# Side-chain edits in a minibinder against a Thiothrix PIN domain

The target is a PIN domain-containing protein from Thiothrix, and the sequence used may be a single domain of it. The site spans helices, strands and loops, and mixes aromatic and aliphatic side chains with polar and acidic ones.

Target sequence: MRNVLLDANLLIGVFDTHDSKAETYFERLLAEEANLAITPLIRYEVLCGIKWHKQDDYQFINEQLATFGLFQITSEVAELAENLFRFSQYKNIKIPDKKKYKFDIFHFAAAKYYALEIETFDGDFEQLERLYADYRQEVTA

The binder has 65 residues and meets the site with two helices joined by a loop.

Starting binder sequence: MKMTAAEMIAEAFRRASRRQALLLKFLAELREFLKSSGGPGNPEDYPEYRRFRRKFLRELRELDR

Predicted starting complex, target first:
Amino acid sequence: MRNVLLDANLLIGVFDTHDSKAETYFERLLAEEANLAITPLIRYEVLCGIKWHKQDDYQFINEQLATFGLFQITSEVAELAENLFRFSQYKNIKIPDKKKYKFDIFHFAAAKYYALEIETFDGDFEQLERLYADYRQEVTA
Amino acid sequence: MKMTAAEMIAEAFRRASRRQALLLKFLAELREFLKSSGGPGNPEDYPEYRRFRRKFLRELRELDR
């Protein structure tokens, strides 16, 4: 059984924009009976773009998101995210978009803290996996 | 004592599993409807979409009782 942290762009594609590629991808995850997770930060990313007067759509998408496991951004998750970012700077890793990277680190930290798999629709967490392996070596040695 | 990460994971997903099955059912029914309607399209363009939404929400609330 896979425990998967969902990508906000995937969920936007499924619930808001009705993108057929996103829908096919997501239905595959559901058919595999994967355990699907979000965090409040992912929820924020999905819901914050819904126009103020579209209350029915907000409520409907919110109810759909409520079908997933909700994993809190705890102080422990934040500390891991902080340490991974600080460690990335120590390692002189090039970061073209620091805002996106800080969000990605938070999602990555939550995934590692809760032992969730990150399934990306359009992203790549391979660099963060390598950073994390080096980080673990540094702090557990 | 507070829950371990493993216990938090198990509890979070125990609640979600039946809801995910309803979500899969909803998406499958909607996809089949859109296919039978002759092509790609935004489900918001079809009045039947609101009926699919209401059915899903009703079934979800029945699970919560």

All structures and changes in binding reported here are predicted, not measured. Each variant is compared with the parent sequence, the best design at that point.

## Phe56Ile

Binder Phe56, in helix 2, rests against target Phe60 and Gln64. With Phe56Ile, the binder is predicted to bind more weakly than the parent sequence. No reliable bound structure emerges, but the smaller, branched side chain probably covers this surface less well than a ring.

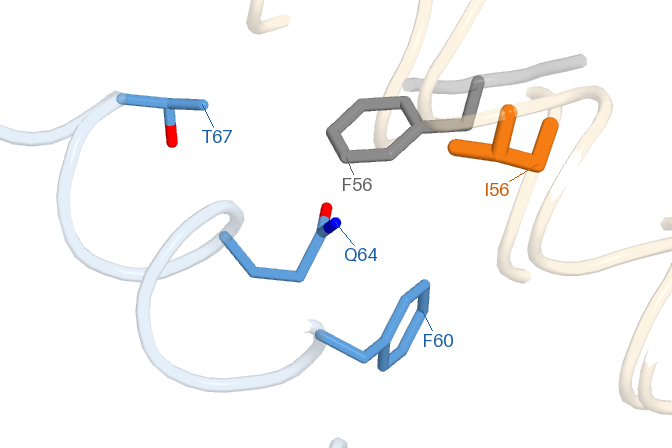
Phe56Ile beside target Phe60, Gln64 and Thr67, with the old side chain in gray, the new one in orange and target residues in blue. Dashes in these pictures mark polar contacts in a single prediction; only those that persist from model to model count as bonds in the text.

## Phe13Tyr

Binder Phe13, in helix 1, is surrounded by target Asn3, Asn35, Leu36, Ala37, Gly69, Phe71 and Leu116. With Phe13Tyr in place, the binder is expected to bind far worse. Its placement becomes uncertain, which suggests that the pocket cannot fit an added hydroxyl or satisfy its hydrogen bonding.

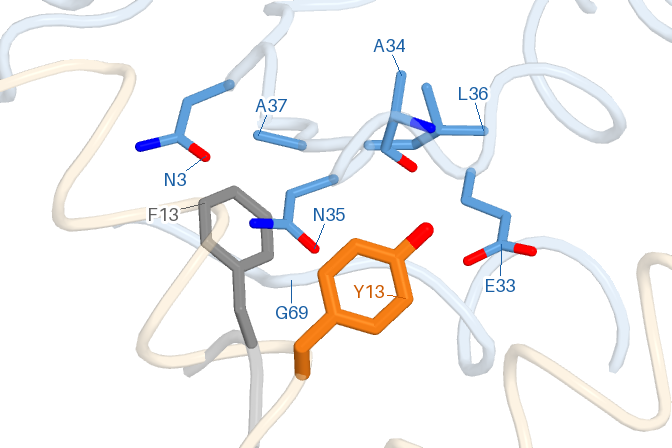
Phe13Tyr laid onto the earlier design's pose, among target residues including Asn3, Asn35, Leu36, Ala37 and Gly69.

## Arg53Val

Binder Arg53, in helix 2, forms a salt bridge with target Asp57, hydrogen-bonds to the Asp56 backbone and lies against Phe60. Carrying Arg53Val, the binder forms a much weaker predicted interaction than the parent sequence. The new contacts cannot be assigned, though short, uncharged valine is unlikely to replace the old ones.

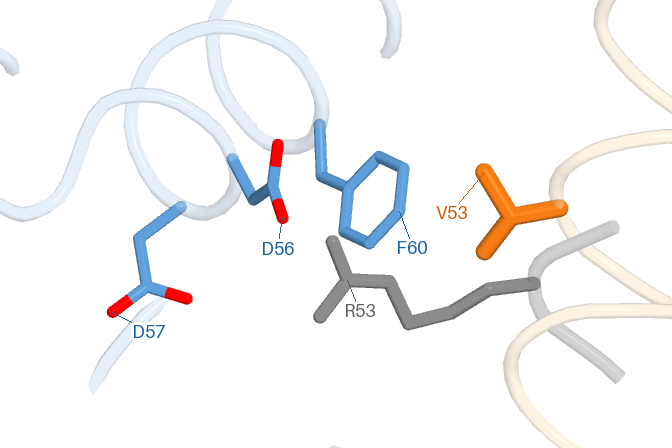
Arg53Val with target Asp56, Asp57 and Phe60.

## Ile9Met

Binder Ile9, in helix 1, contacts target Phe71 and Tyr114. Computed binding after Ile9Met is about the same, and isoleucine stays. Methionine touches only Phe71, so the nonpolar contact with Tyr114 may contribute little.

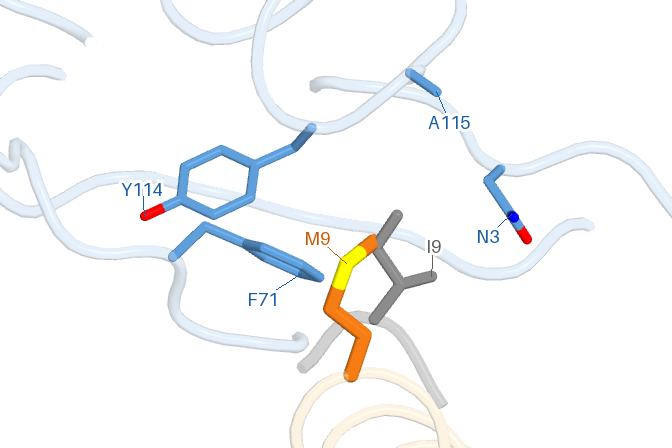
Ile9Met with target Asn3, Phe71, Tyr114 and Ala115.

## Leu23Asp

Binder Leu23, in helix 1, sits among target Phe15, Phe26 and Phe68. The Leu23Asp variant is predicted to bind far more weakly than the parent sequence. It has no dependable pose, probably because burying a carboxylate among aromatic rings strips away its water without supplying a polar partner.

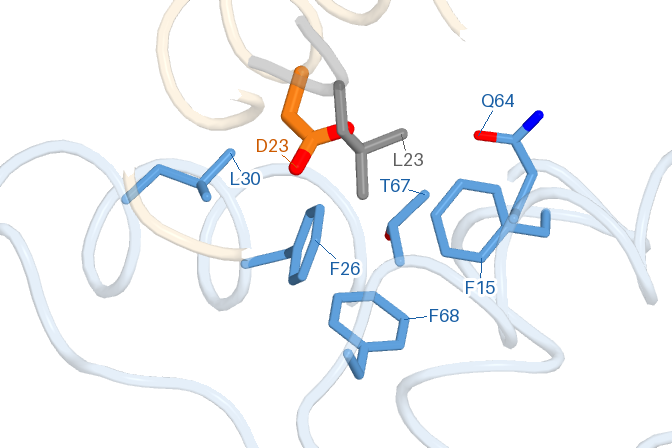
Leu23Asp among target residues including Phe15, Phe26, Leu30 and Phe68.

## Tyr49Ile

Binder Tyr49, in helix 2, only grazes target His18 and Phe60. With Tyr49Ile in place, the binder is expected to bind worse, and its position on the target is unclear. Such light contacts do not explain the loss; the ring may support the binder's own fold.

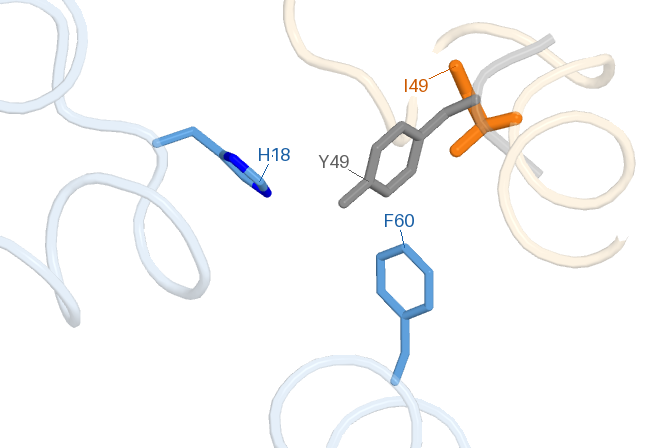
Tyr49Ile with target His18 and Phe60.

## Leu57Phe

Binder Leu57, in helix 2, lies against target Phe60 and Glu63. Carrying Leu57Phe, the binder makes a weaker modelled interaction than the parent sequence. The complex is poorly defined, but the rigid ring may be too bulky for the space that leucine fills.

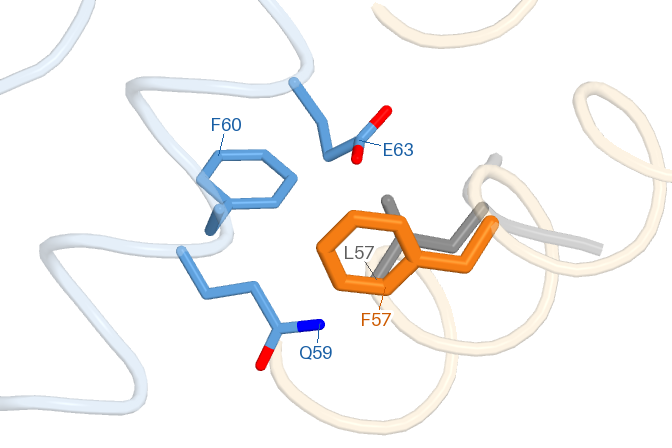
Leu57Phe with target Gln59, Phe60 and Glu63.

## Ile9Gln

Ile9Gln puts an amide where the binder's isoleucine touches target Phe71 and Tyr114. Predicted binding after this edit is far stronger, and the variant becomes the parent sequence.

Gln9 keeps the Phe71 contact and hydrogen-bonds to target Asn3 and to the backbone of Tyr114 and Ala115. The gain likely comes from satisfying polar groups that neither isoleucine nor methionine serves. Elsewhere, binder Leu23 gains contact with target Gln64, while binder Arg53 loses its salt bridge to target Asp57.

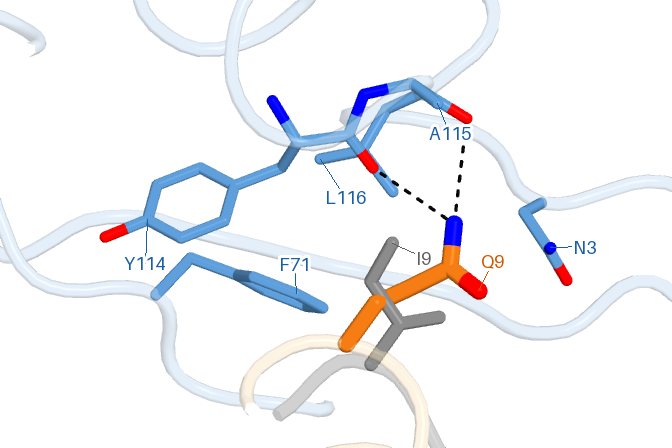
Ile9Gln with target Asn3, Phe71, Tyr114, Ala115 and Leu116.

## Arg31His

Binder Arg31, in helix 1, leans on target Glu27. The Arg31His variant is predicted to bind more weakly than the parent sequence. Histidine hardly reaches Glu27 and, being shorter and mostly neutral, is probably a poorer partner for the carboxylate.

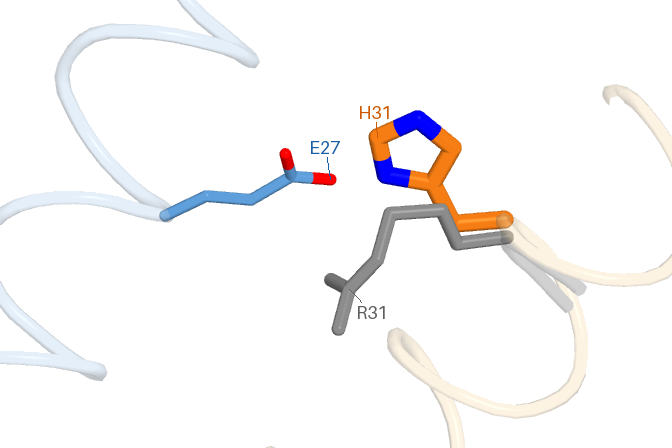
Arg31His with target Glu27.

## Arg53Leu

Binder Arg53 now hydrogen-bonds to the target's Asp56 backbone and contacts Phe60. With Arg53Leu in place, the binder is expected to bind far worse. As with valine, no trustworthy pose results. A larger nonpolar group is apparently no substitute for a long, positive side chain near target Asp56 and Asp57.

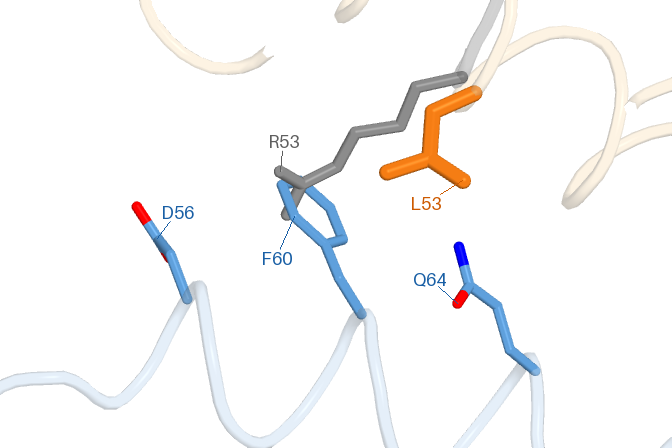
Arg53Leu with target Asp56, Phe60 and Gln64.

## Ser17Arg

Binder Ser17, in helix 1, has no consistent contact with the target. Carrying Ser17Arg, the binder forms a predicted interaction that roughly matches that of the parent sequence, and the edit is not kept. Arginine finds no stable partner either, which probably explains the tolerance.

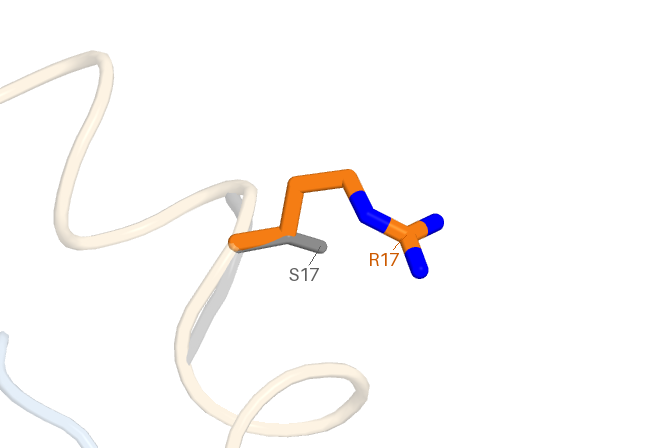
Ser17Arg, with no target residue close enough to be drawn.

## Gln9Trp

Binder Gln9 contacts target Phe71 and hydrogen-bonds to Asn3 and the backbone of Tyr114 and Ala115. Computed binding after Gln9Trp is weaker.

Tryptophan lies against Asn3, Phe71 and Ala115 but keeps only the hydrogen bond to Tyr114. Binder Ala5, Phe13 and Leu23 lose contact with target Tyr113, Leu116 and Gln64, respectively, while binder Arg50 and Arg53 gain salt bridges to target Asp57. Bulk and new ion pairs seem not to repay the lost hydrogen bonds and packing.

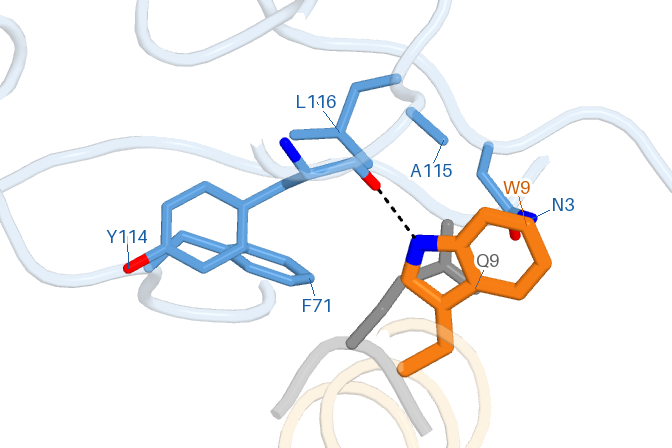
Gln9Trp with target Asn3, Phe71, Tyr114, Ala115 and Leu116.

## Arg19Met

Binder Arg19, in helix 1, rests on target Thr67. The Arg19Met variant is predicted to bind far more weakly than the parent sequence. Methionine still touches Thr67, and binder Met8 replaces Ala5 against target Tyr113. These small shifts do not explain so large a loss, which may instead reflect removal of the charged group.

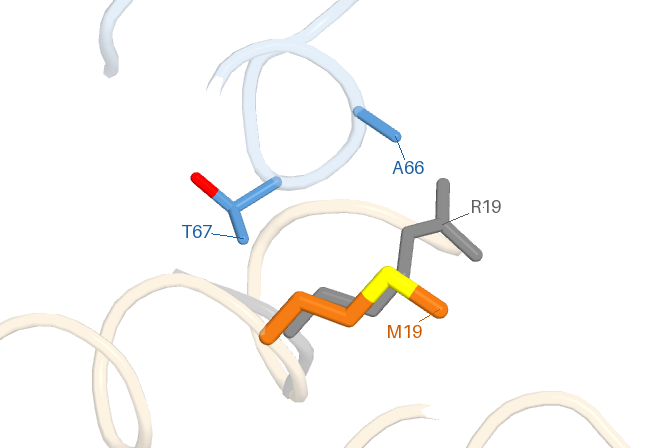
Arg19Met with target Ala66 and Thr67.

## Arg53Lys

Binder Arg53 still meets the target at the Asp56 backbone and Phe60. With Arg53Lys in place, the binder is expected to bind better, and the edit joins Gln9 in the parent sequence.

Lysine keeps only the Phe60 contact, and binder Glu44 loses a hydrogen bond to target His18, so the contacts do not account for the gain. Taken with valine and leucine, the result suggests that a flexible, positive side chain matters more here than any particular hydrogen bond.

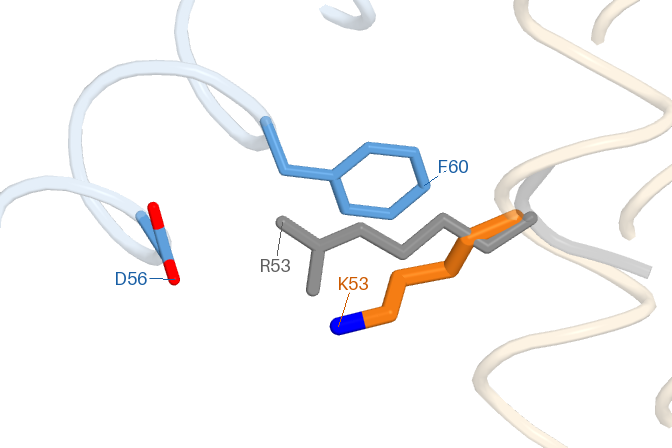
Arg53Lys with target Asp56 and Phe60.

## Arg19Lys

In this parent sequence, binder Arg19 touches target Thr67 and also hydrogen-bonds to the Ala66 backbone. Carrying Arg19Lys, the binder forms a weaker modelled interaction. Lysine retains the Thr67 contact without the hydrogen bond, and binder Gln9 gains contact with target Leu116. Charge alone appears insufficient, so arginine's reach or its guanidinium group may matter.

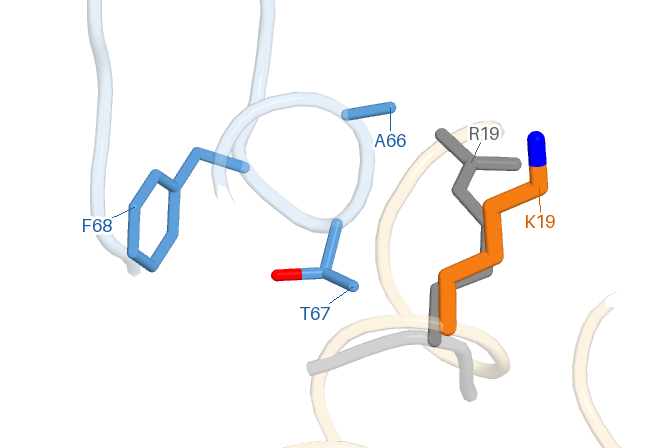
Arg19Lys with target Ala66, Thr67 and Phe68.

## Phe33Val

Binder Phe33, in helix 1, makes no lasting contact with the target. Predicted binding after Phe33Val is weaker. Valine also stays off the target, but binder Arg31 no longer lies against target Glu27. The effect is probably indirect, with the ring helping to hold this end of the helix in position.

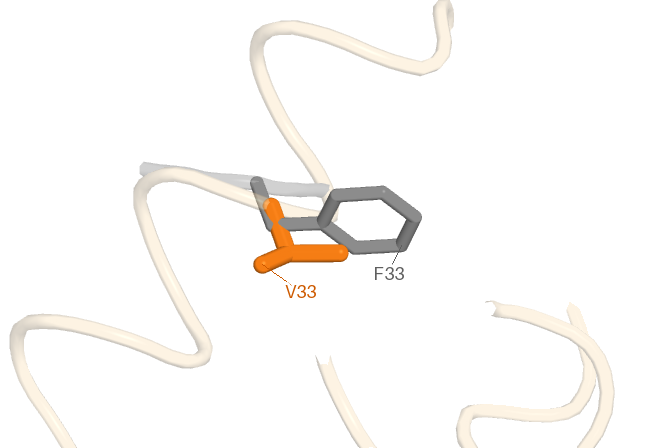
Phe33Val, with no target residue near enough to be shown.

## Glu44Asp

Binder Glu44, in the loop, sits close to another negative charge, target Asp57. The Glu44Asp variant is predicted to bind more weakly than the parent sequence. Aspartate remains near Asp57, so the contacts leave the difference unexplained; the shorter side chain may alter the loop's preferred shape.

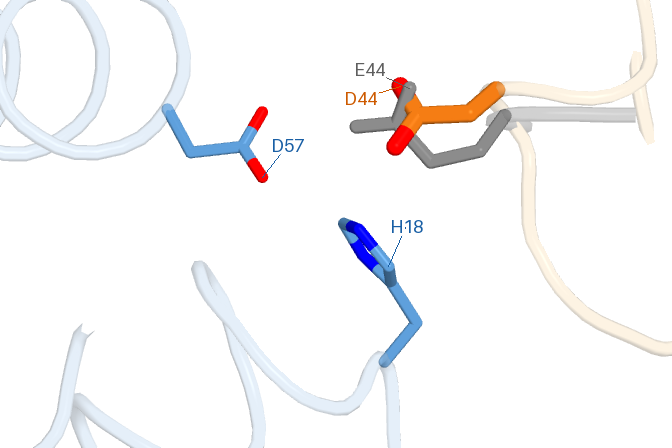
Glu44Asp with target His18 and Asp57.

## Leu24Lys

Binder Leu24, in helix 1, contacts target Leu30. With Leu24Lys in place, the binder is expected to bind better, and the edit is carried forward with Gln9 and Lys53.

Lysine still lies against Leu30, and adds a hydrogen bond to its backbone and a salt bridge to target Glu33. Its hydrocarbon stem likely does the work of leucine while its amine reaches polar partners beyond.

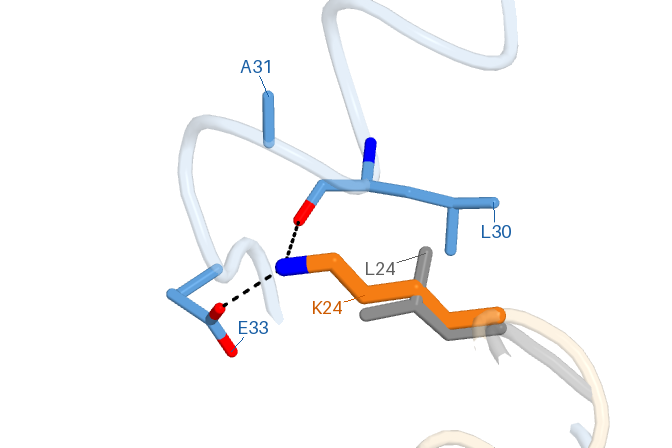
Leu24Lys with target Leu30, Ala31 and Glu33.

## Arg19Met alongside Lys24 and Lys53

Arg19Met is now applied to the updated parent sequence, where binder Arg19 rests on target Thr67. Carrying this edit, the binder again forms a much weaker predicted interaction. Methionine preserves the Thr67 contact, but binder Lys24 loses its hydrogen bond to target Leu30 and its salt bridge to Glu33. Because the same edit is also costly without Lys24, those losses are probably not the whole cause.

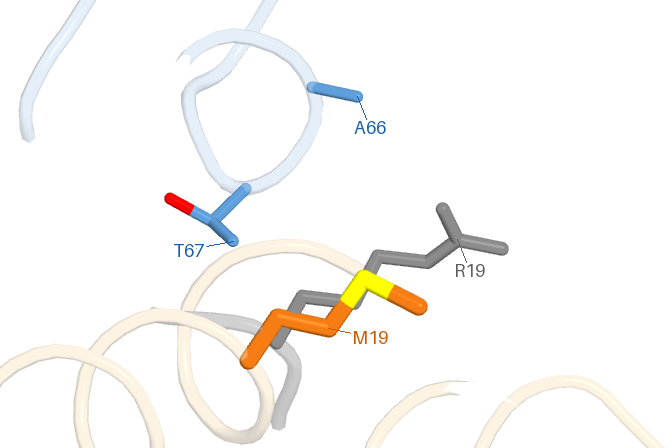
Arg19Met beside target Ala66 and Thr67.

## The final design

The best design combines Ile9Gln, Leu24Lys and Arg53Lys. It is predicted to bind far more strongly than the starting binder, and its interface is modelled with confidence.

Final binder sequence: MKMTAAEMQAEAFRRASRRQALLKKFLAELREFLKSSGGPGNPEDYPEYRRFKRKFLRELRELDR

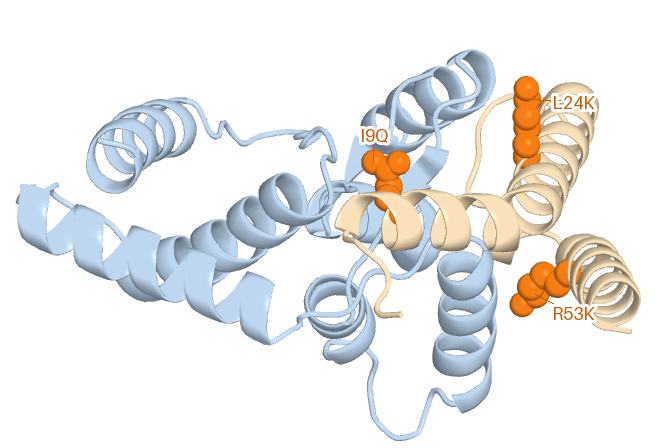
The whole final complex, with the target in pale blue, the binder in pale orange and the side chains that differ from the start as orange spheres.

## What this target wants from a binder

The predictions favor a closely fitted nonpolar core. On helix 1, Phe13 fills the pocket lined by target Leu36, Ala37 and Phe71, and Leu23 meets target Phe15, Phe26 and Phe68. On helix 2, an aromatic ring at 56 and leucine at 57 suit the surface around target Phe60.

Around that core, they favor long side chains that pack with their stems and end in polar groups. Glutamine at binder position 9, which gives the largest predicted gain, pairs with target Asn3 and nearby backbone, and lysine at 24 reaches target Glu33. Arginine at 31 faces target Glu27, and lysine is the best residue tried at 53, near target Asp56. Arginine is preferred at 19, for reasons its contacts do not fully show.

The predictions most strongly disfavor an added hydroxyl at binder position 13, a carboxylate at 23, and nonpolar replacements at 19 or 53. They also argue against tryptophan in place of Gln9, phenylalanine at 57, and shortening Phe33, Glu44 or Tyr49, which appear to matter despite little direct contact with the target.